A helical minibinder for a Piscirickettsia toxin

We start with a 91-residue minibinder that laid two helices across its target, a type II toxin-antitoxin system death-on-curing family toxin from Piscirickettsia.

Target: MIWINKLIVLQAHDTMIMQFGGSYGIRDEGLLESALIQPQQAFHYKEPKPDLYDLAAKYAYHLVKNHAFIDGNKRTALSTCLAFLEINGINTNYKEPALFYAIKELAASTITEFEFSSFLKAKNSTN

Starting binder: KKKKKKDEDEEEEEEEEERELEQYEALYRILRPAFRALADAKRELDARGDGLSDEERQEFIVEAFQKRLEEAAERARAAREAEERRRRRRQ

The two are predicted to dock like this:
Amino acid sequence: MIWINKLIVLQAHDTMIMQFGGSYGIRDEGLLESALIQPQQAFHYKEPKPDLYDLAAKYAYHLVKNHAFIDGNKRTALSTCLAFLEINGINTNYKEPALFYAIKELAASTITEFEFSSFLKAKNSTN
Amino acid sequence: KKKKKKDEDEEEEEEEEERELEQYEALYRILRPAFRALADAKRELDARGDGLSDEERQEFIVEAFQKRLEEAAERARAAREAEERRRRRRQ
């Protein structure tokens, strides 16, 4: 299992700022680091063990809720979530509007972390 | 969801949402090849079977992601510039 480190998250965030503008900056580095450790801790301590989609959803949930960046928290959360799936052997193929609305609903708490995990699993195109 | 009532706040929210969606779509096109590079990097590390440290494995993965991300961002910029030139020629 390969966990997403902070450098990958920051590279995606920096790309977003460079391409589309916005207010650059981390509001709270501790909150960023706290979000990134949550999936790893859940994998080691929870029973039954979370699957890859559960862990990806945990990345998205804690990144969007901790709000560690000034701008781009939803986009950064989604990028990290997808990067985790890909590096651990899940090819991602989602309809982009569906991803956007799902992360927006997660940020607004109109869906739960579990519902977001279910979305990721159900809507990844299958063969 | 269709609009039922148009006032300034509702129109501003819908315009912001459309802008966010466009930015997500553009960002995702840049990120997809970088995500594939993560999978490729892991497969290469697994195939090597070398005694690379965890730090060396992480550095390899981070570098693969960054390189492909930079290439995709440059291609996206070049494509926008080429489309702008075509539009100017048609005018």
């Amino acid at each position: 299992m390969i966990w997403i480190n902070k450098l990958i998250v920051l590279q995606a965030h920096d790309t977003m700022i460079m391409q589309f503008g916005g207010s650059y900056g981390i509001r709270d580095e501790g909150l960023l680091e706290s979000a990134l450790i949550q999936p790893q801790q859940a994998f080691h301590y929870k029973e039954p063990k979370p699957d890859l989609y559960d862990l990806a959803a945990k990345y998205a949930y804690h990144l969007v809720k901790n709000h560690a960046f000034i701008d781009g928290n939803k986009r950064t959360a989604l990028s990290t979530c997808l990067a985790f799936l890909e590096i651990n052997g899940i090819n991602t193929n989602y309809k982009e509007p569906a991803l956007f609305y799902a992360i927006k609903e997660l940020a607004a708490s109109t869906i739960t972390e579990f519902e977001f995990s279910s979305f990721l699993k159900a809507k990844n195109s299958t063969n | 969801k269709k609009k039922k009532k148009k006032d300034e706040d509702e129109e501003e929210e819908e315009e912001e949402e459309e802008r966010e969606l466009e930015q997500y779509e553009a960002l995702y096109r840049i990120l997809r090849p970088a995500f594939r590079a993560l999978a490729d990097a892991k497969r290469e590390l697994d195939a090597r079977g070398d005694g690379l440290s965890d730090e060396e494995r992480q550095e390899f993965i981070v570098e693969a992601f960054q390189k492909r991300l930079e290439e995709a961002a440059e291609r996206a910029r070049a494509a926008r510039e080429a489309e702008e030139r075509r539009r100017r020629r048609r005018q």

All structures and binding effects here came from computation, not measurement. The binder's first helix ran from the target's Phe100, past Phe20 and Arg75, to Glu86 and Ile87. Its second helix covered the target's Ile8, Gln11 and Thr15. Each variant made replacements in the binder and was compared with the parent, the best design up to that point.

1. We begin with Val62Ser + Leu69Ser. Val62 rested against the target's Asn5, Leu7 and Ile8, and Leu69 against its Gln11 and Thr15. The pair was predicted to weaken binding. Ser62 kept its neighbors and hydrogen-bonded to Asn5, but Ser69 hardly reached the target. The new bond probably could not repay the lost nonpolar surface.

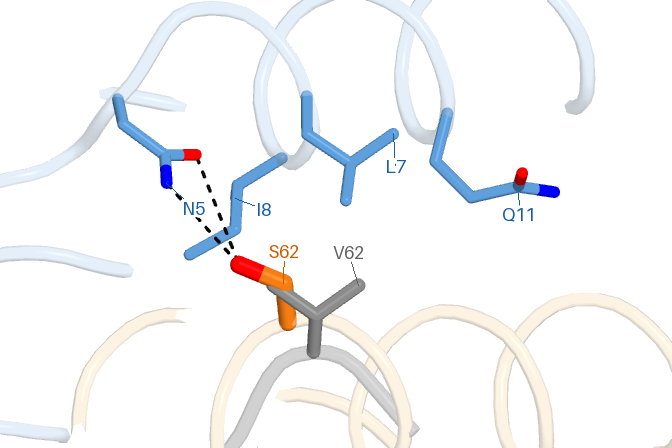
Val62Ser is shown with target Asn5, Leu7, Ile8 and Gln11, with the old side chain gray, the new one orange and the target's residues blue. Dashes in these pictures mark polar contacts in a single prediction; the text counts only contacts that most of the models share.

2. Phe65Met replaced a ring lying against the target's Ile8 and Gln11. This variant was predicted to be a worse binder than the parent. Methionine retained only Ile8, suggesting that a broad, flat ring covered this patch better than a flexible chain.

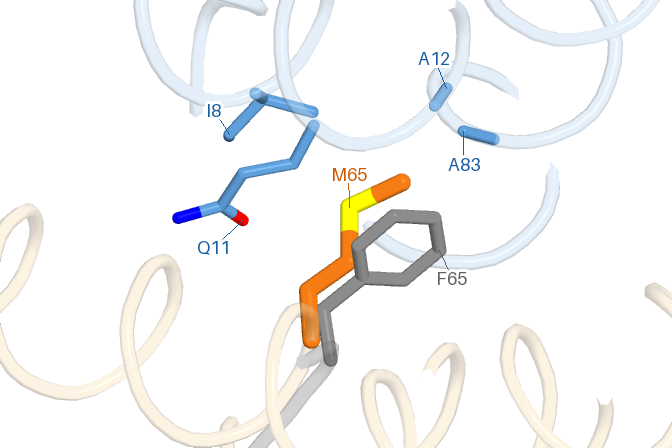
Phe65Met is shown with target Ile8, Gln11, Ala12 and Ala83.

3. In Lys42Met + Gln66Met, the original lysine touched the target's Ile2 and Ile87, and the glutamine hydrogen-bonded to its Gln11. My read of the prediction was a loss in affinity. Met42 kept both isoleucine contacts, while Met66 only grazed Gln11. Losing that polar contact may have mattered, though neither replacement was tested alone.

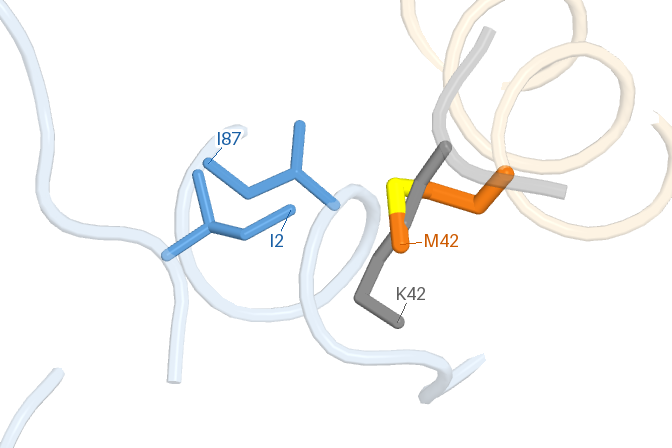
Lys42Met is shown with target Ile2 and Ile87.

4. Next came Gln23Glu + Ala76Gly + Glu84Arg. Gln23 touched the target's Phe20 and hydrogen-bonded to its Arg75; the other two had no lasting target contact. Introducing these lowered predicted binding. Glu23 stayed against Phe20 and formed a salt bridge with Arg75, so the contacts did not explain the loss. Glycine may have destabilized the second helix.

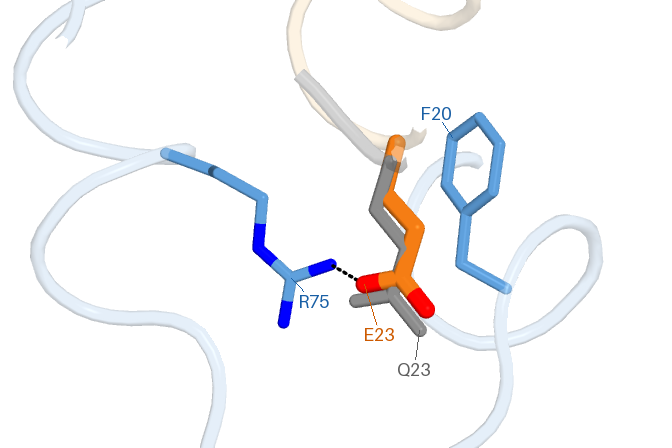
Gln23Glu is shown with target Phe20 and Arg75.

5. In Arg36Gln + Leu38Glu, the arginine had a salt bridge to the target's Glu86 and a hydrogen bond to its Thr92 backbone, while the leucine met its Ala83 and Ile87. The computed effect on binding was unfavorable. Gln36 lost those bonds, and Glu38 kept only Ile87. Removing a positive charge near Glu86 and putting a negative one on a nonpolar patch could each have hurt.

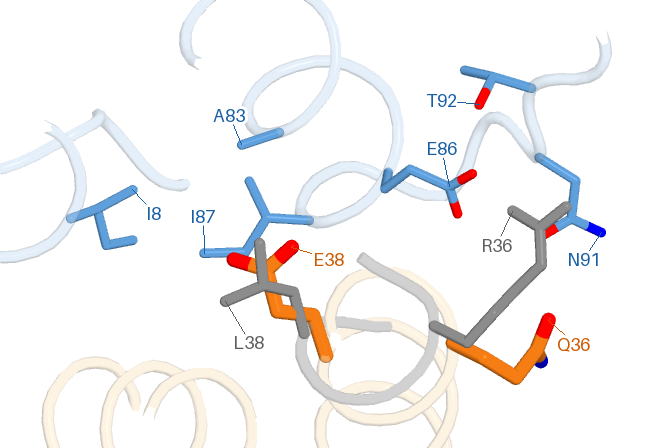
Leu38Glu and Arg36Gln are shown with target Ile8, Ala83, Glu86, Ile87, Asn91 and Thr92.

6. Glu20Ala shortened a residue that touched the target's Phe100 and formed a salt bridge with its Lys74. The prediction was essentially indistinguishable from the parent's, and the parent stayed. Alanine still reached Phe100, so the salt bridge apparently added little.

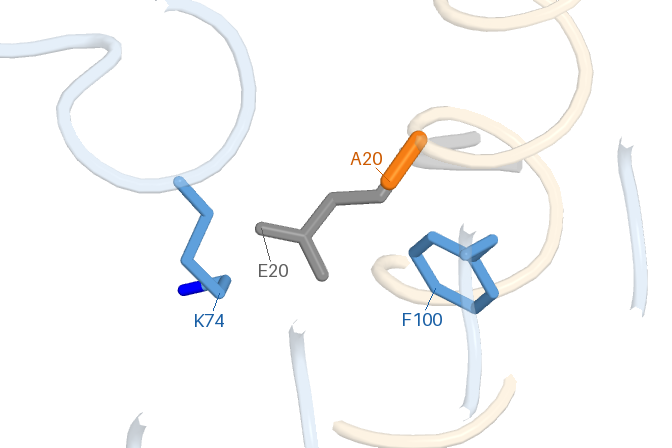
Glu20Ala is shown with target Lys74 and Phe100.

7. Leu21Ala trimmed a side chain lying against the target's Pro97 and Phe100. It improved predicted binding, and the variant became the parent. Alanine kept only Phe100. Elsewhere, binder Tyr28 gained hydrogen bonds to target Thr92, and binder Arg80 to target Gln19, while the salt bridge to target Lys74 disappeared. A smaller residue perhaps let the helix settle more comfortably.

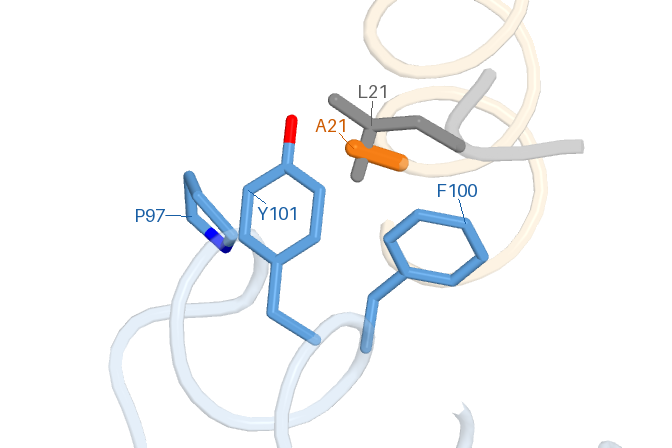
Leu21Ala is shown with target Pro97, Phe100 and Tyr101.

8. Then came Glu20Arg + Ala26Thr + Ala39Arg. Glu20 now paired with the target's Lys104 beside Phe100, Ala26 touched its Phe20, and Ala39 skimmed its Glu86 and Ile87. This was predicted to be a far worse binder than the parent. Arg39 bonded to Glu86 and Asn91, and Thr26 kept Phe20, but Arg20 lost the salt bridge and the second helix lost target Asn5. A positive charge near Lys104 was one plausible cost; threonine, a poor helix former, was another.

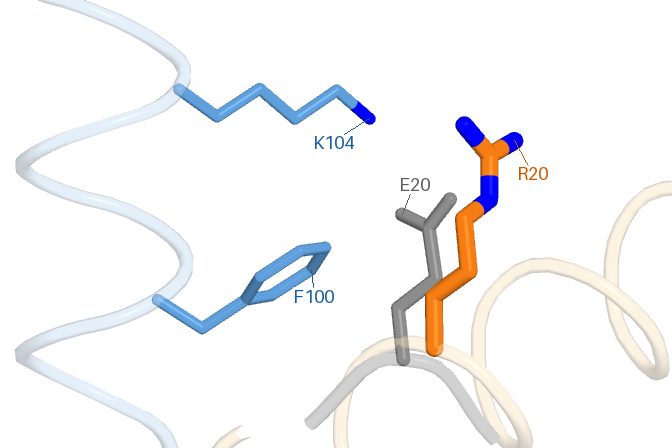
Glu20Arg is shown with target Phe100 and Lys104.

9. Ala39Lys + Gln66Arg changed that same alanine near the target's Glu86, along with the glutamine against its Gln11. I read this prediction as a gain in affinity, and both replacements were carried forward. Lys39 lay along Glu86, formed a salt bridge with it and hydrogen-bonded to target Asn91, while Arg66 stayed against Gln11. Charge pairing was a likely contributor, although Arg39 had made similar bonds in a losing combination.

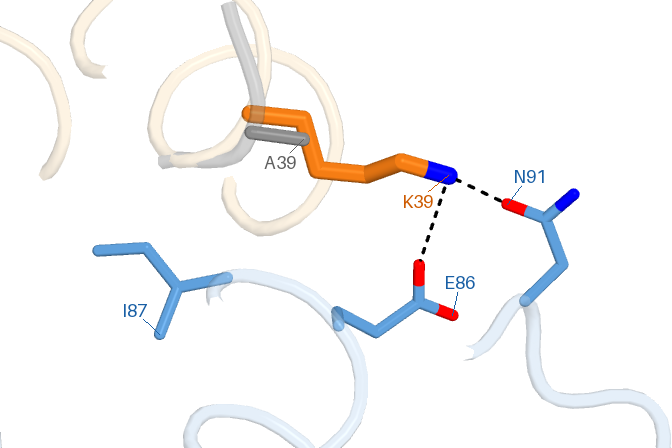
Ala39Lys is shown with target Glu86, Ile87 and Asn91.

10. Gln23Asp returned to the residue touching the target's Phe20 and hydrogen-bonding to its Arg75. Introducing it was expected to lower binding. Aspartate scarcely reached either partner, and binder Leu27 lost both as well. The side chain was probably too short, though the longer glutamate had also appeared in a losing variant.

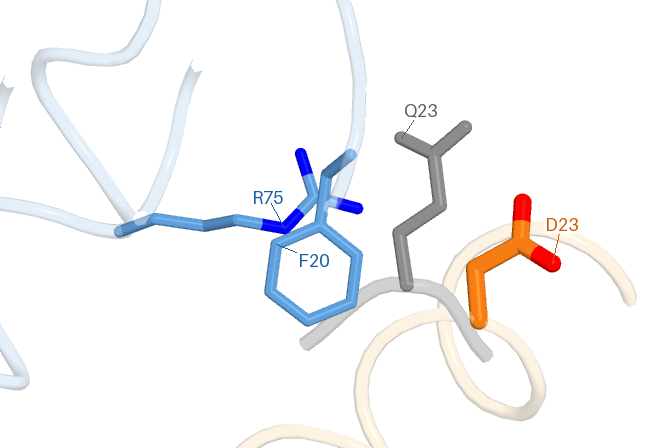
Gln23Asp is shown with target Phe20 and Arg75.

11. Ala73Ile enlarged a residue whose contact with the target's Gln19 was a backbone hydrogen bond. Its predicted effect was unfavorable. Isoleucine reached target Thr15 and Met18, but that bond disappeared, as did the salt bridge from binder Lys39 to target Glu86. The branched bulk may have nudged the binder out of position.

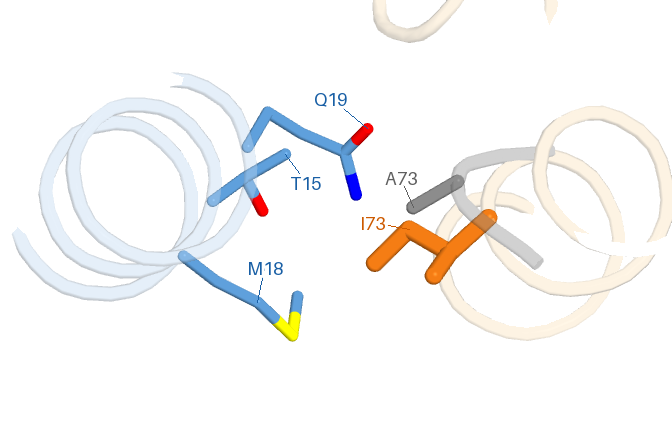
Ala73Ile is shown with target Thr15, Met18 and Gln19.

12. Now consider Leu27Met + Tyr28Ile + Arg32Asn. Leu27 sat among the target's Met16, Phe20 and Arg75; Tyr28 touched its Leu82 and hydrogen-bonded to its Thr92, which Arg32 only brushed. This variant was modelled as binding more tightly and became the parent. Met27 kept leucine's partners and added target Leu78, Ile28 met target Leu99, and Asn32 made no lasting contact. Binder Ile30 and Leu31 also gained Phe20 and Met16, respectively. Better nonpolar packing probably outweighed the lost hydrogen bonds, though the credit belonged to the set.

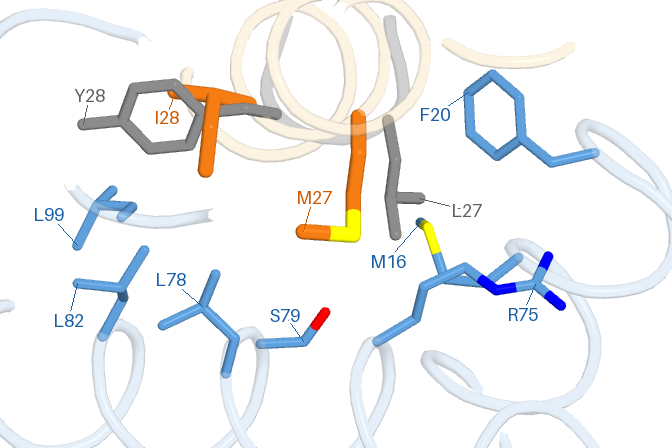
Leu27Met and Tyr28Ile are shown with target Met16, Phe20, Arg75, Leu78, Ser79, Leu82 and Leu99.

13. Arg77Met altered a residue just brushing the target's Met18 and Gln19. It had no real effect on predicted binding and was not kept. Methionine merely grazed Gln19, so this position seemed peripheral.

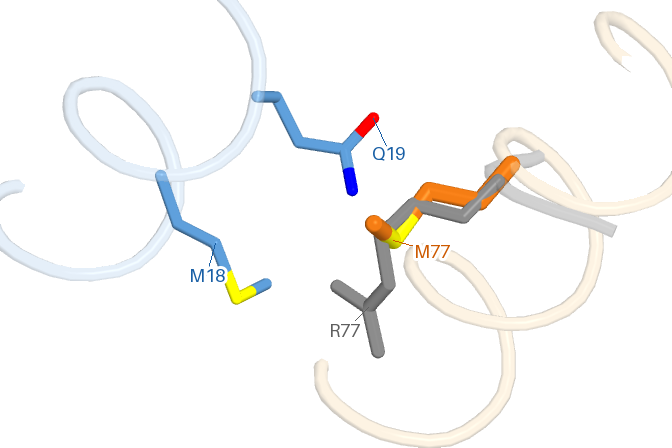
Arg77Met is shown with target Met18 and Gln19.

14. In Glu20Ala + Leu38Met + Arg66Ile, the old residues touched the target's Phe100, its Ala83 and Ile87, and its Gln11, respectively. The variant was predicted to bind worse than the parent. Ala20 added target Pro97 and Tyr101, Met38 traded Ala83 for Glu86, and Ile66 added Leu7 and Ile8, while binder Glu17 lost Phe100 and Lys104. Glu20Ala had been neutral in an earlier parent, which cast some suspicion on the other two.

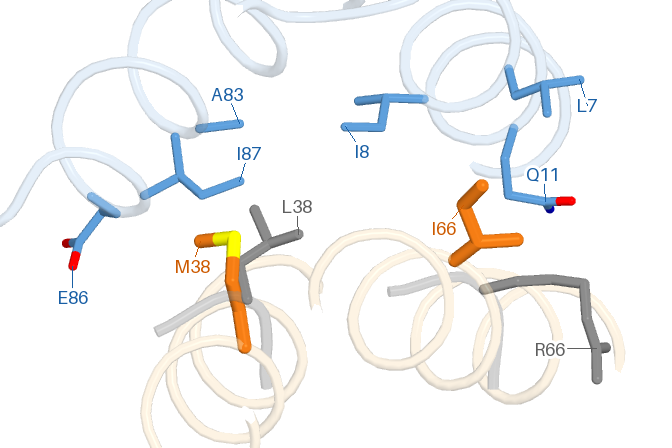
Leu38Met and Arg66Ile are shown with target Leu7, Ile8, Gln11, Ala83, Glu86 and Ile87.

15. Glu17Gln removed the charge from a residue that lay against the target's Phe100 and Tyr101 and paired with its Lys104. My read was no real difference in predicted affinity, so the parent stayed. Glutamine only skimmed those partners, suggesting that these contacts were dispensable.

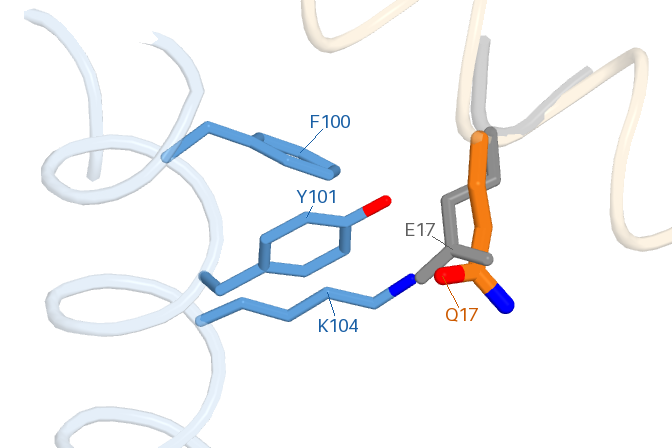
Glu17Gln is shown with target Phe100, Tyr101 and Lys104.

16. Ala21Leu + Glu59Ala + Arg68Glu restored leucine where alanine touched the target's Phe100, and changed two residues with no lasting target contact. Introducing them lowered computed binding. Leu21 regained target Pro97, but binder Glu17 lost Phe100 and Lys104, and binder Tyr24 lost target Arg75. This fitted the earlier preference for alanine, although the other replacements could have contributed.

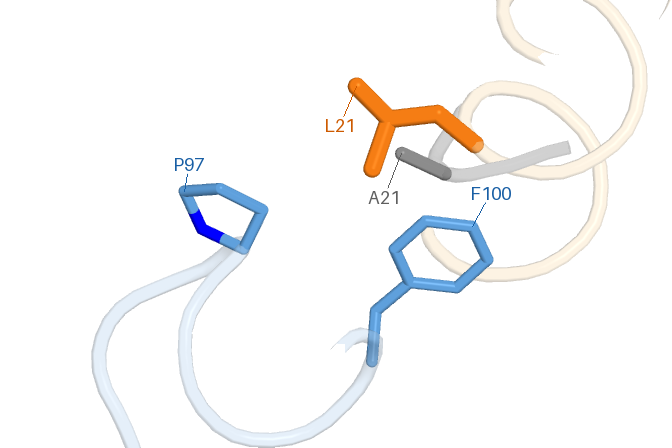
Ala21Leu is shown with target Pro97 and Phe100.

17. In Ala21Ser + Phe35Met + Phe65Leu, Ala21 touched the target's Phe100, Phe35 covered its Leu82, Ala83 and Glu86, and Phe65 covered its Ile8, Gln11 and Ala12. The predicted effect was strongly unfavorable. Ser21 kept Phe100, but Met35 lost Leu82 and Leu65 retained only Ile8. Removing both rings was the likely cause, in line with Phe65Met, though only position 65 had been tested alone.

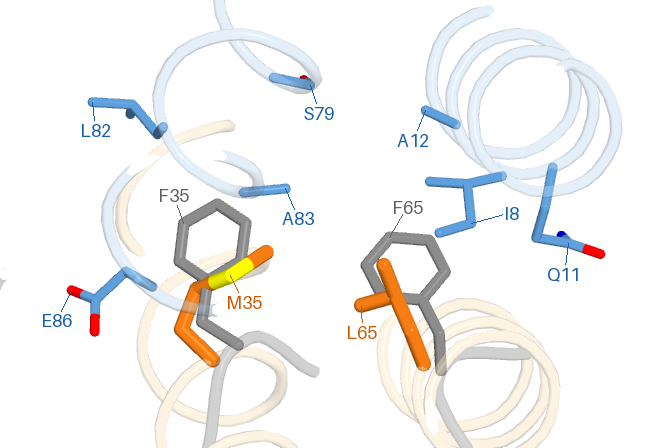
Phe35Met and Phe65Leu are shown with target Ile8, Gln11, Ala12, Ser79, Leu82, Ala83 and Glu86.

The best design was therefore variant 12, carrying Leu21Ala + Leu27Met + Tyr28Ile + Arg32Asn + Ala39Lys + Gln66Arg. It was predicted to bind far better than the start, with a confidently modelled interface.

Final binder: KKKKKKDEDEEEEEEEEEREAEQYEAMIRILNPAFRALKDAKRELDARGDGLSDEERQEFIVEAFRKRLEEAAERARAAREAEERRRRRRQ

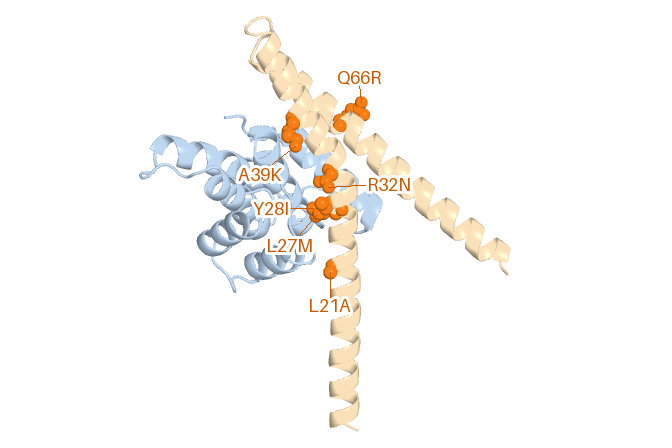
The whole final complex is shown with the target pale blue, the binder pale orange and the side chains that differ from the start as orange spheres.

So what did this target want? The predictions favored a well-fitted nonpolar core: binder Met27 among the target's Met16, Phe20 and Leu78, Ile28 against its Leu99, and Leu38 against its Ala83 and Ile87. They favored an aromatic ring at binder position 65, over target Ile8, and probably at 35, over target Leu82. Binder Tyr24 also sat in this core but was never varied. Around it, they favored alanine at binder positions 21 and 73, glutamine at 23, and lysine at 39 facing target Glu86, which arrived together with arginine at 66.

The predictions argued against bulk at 21 or 73 and acids at 23. Less certainly, because these came in combinations, they disfavored serines at 62 and 69, an acid at 38 and a positive charge at 20. Salt bridges from binder positions 17 and 20 were each expendable, and extra contacts alone did not ensure better predicted binding.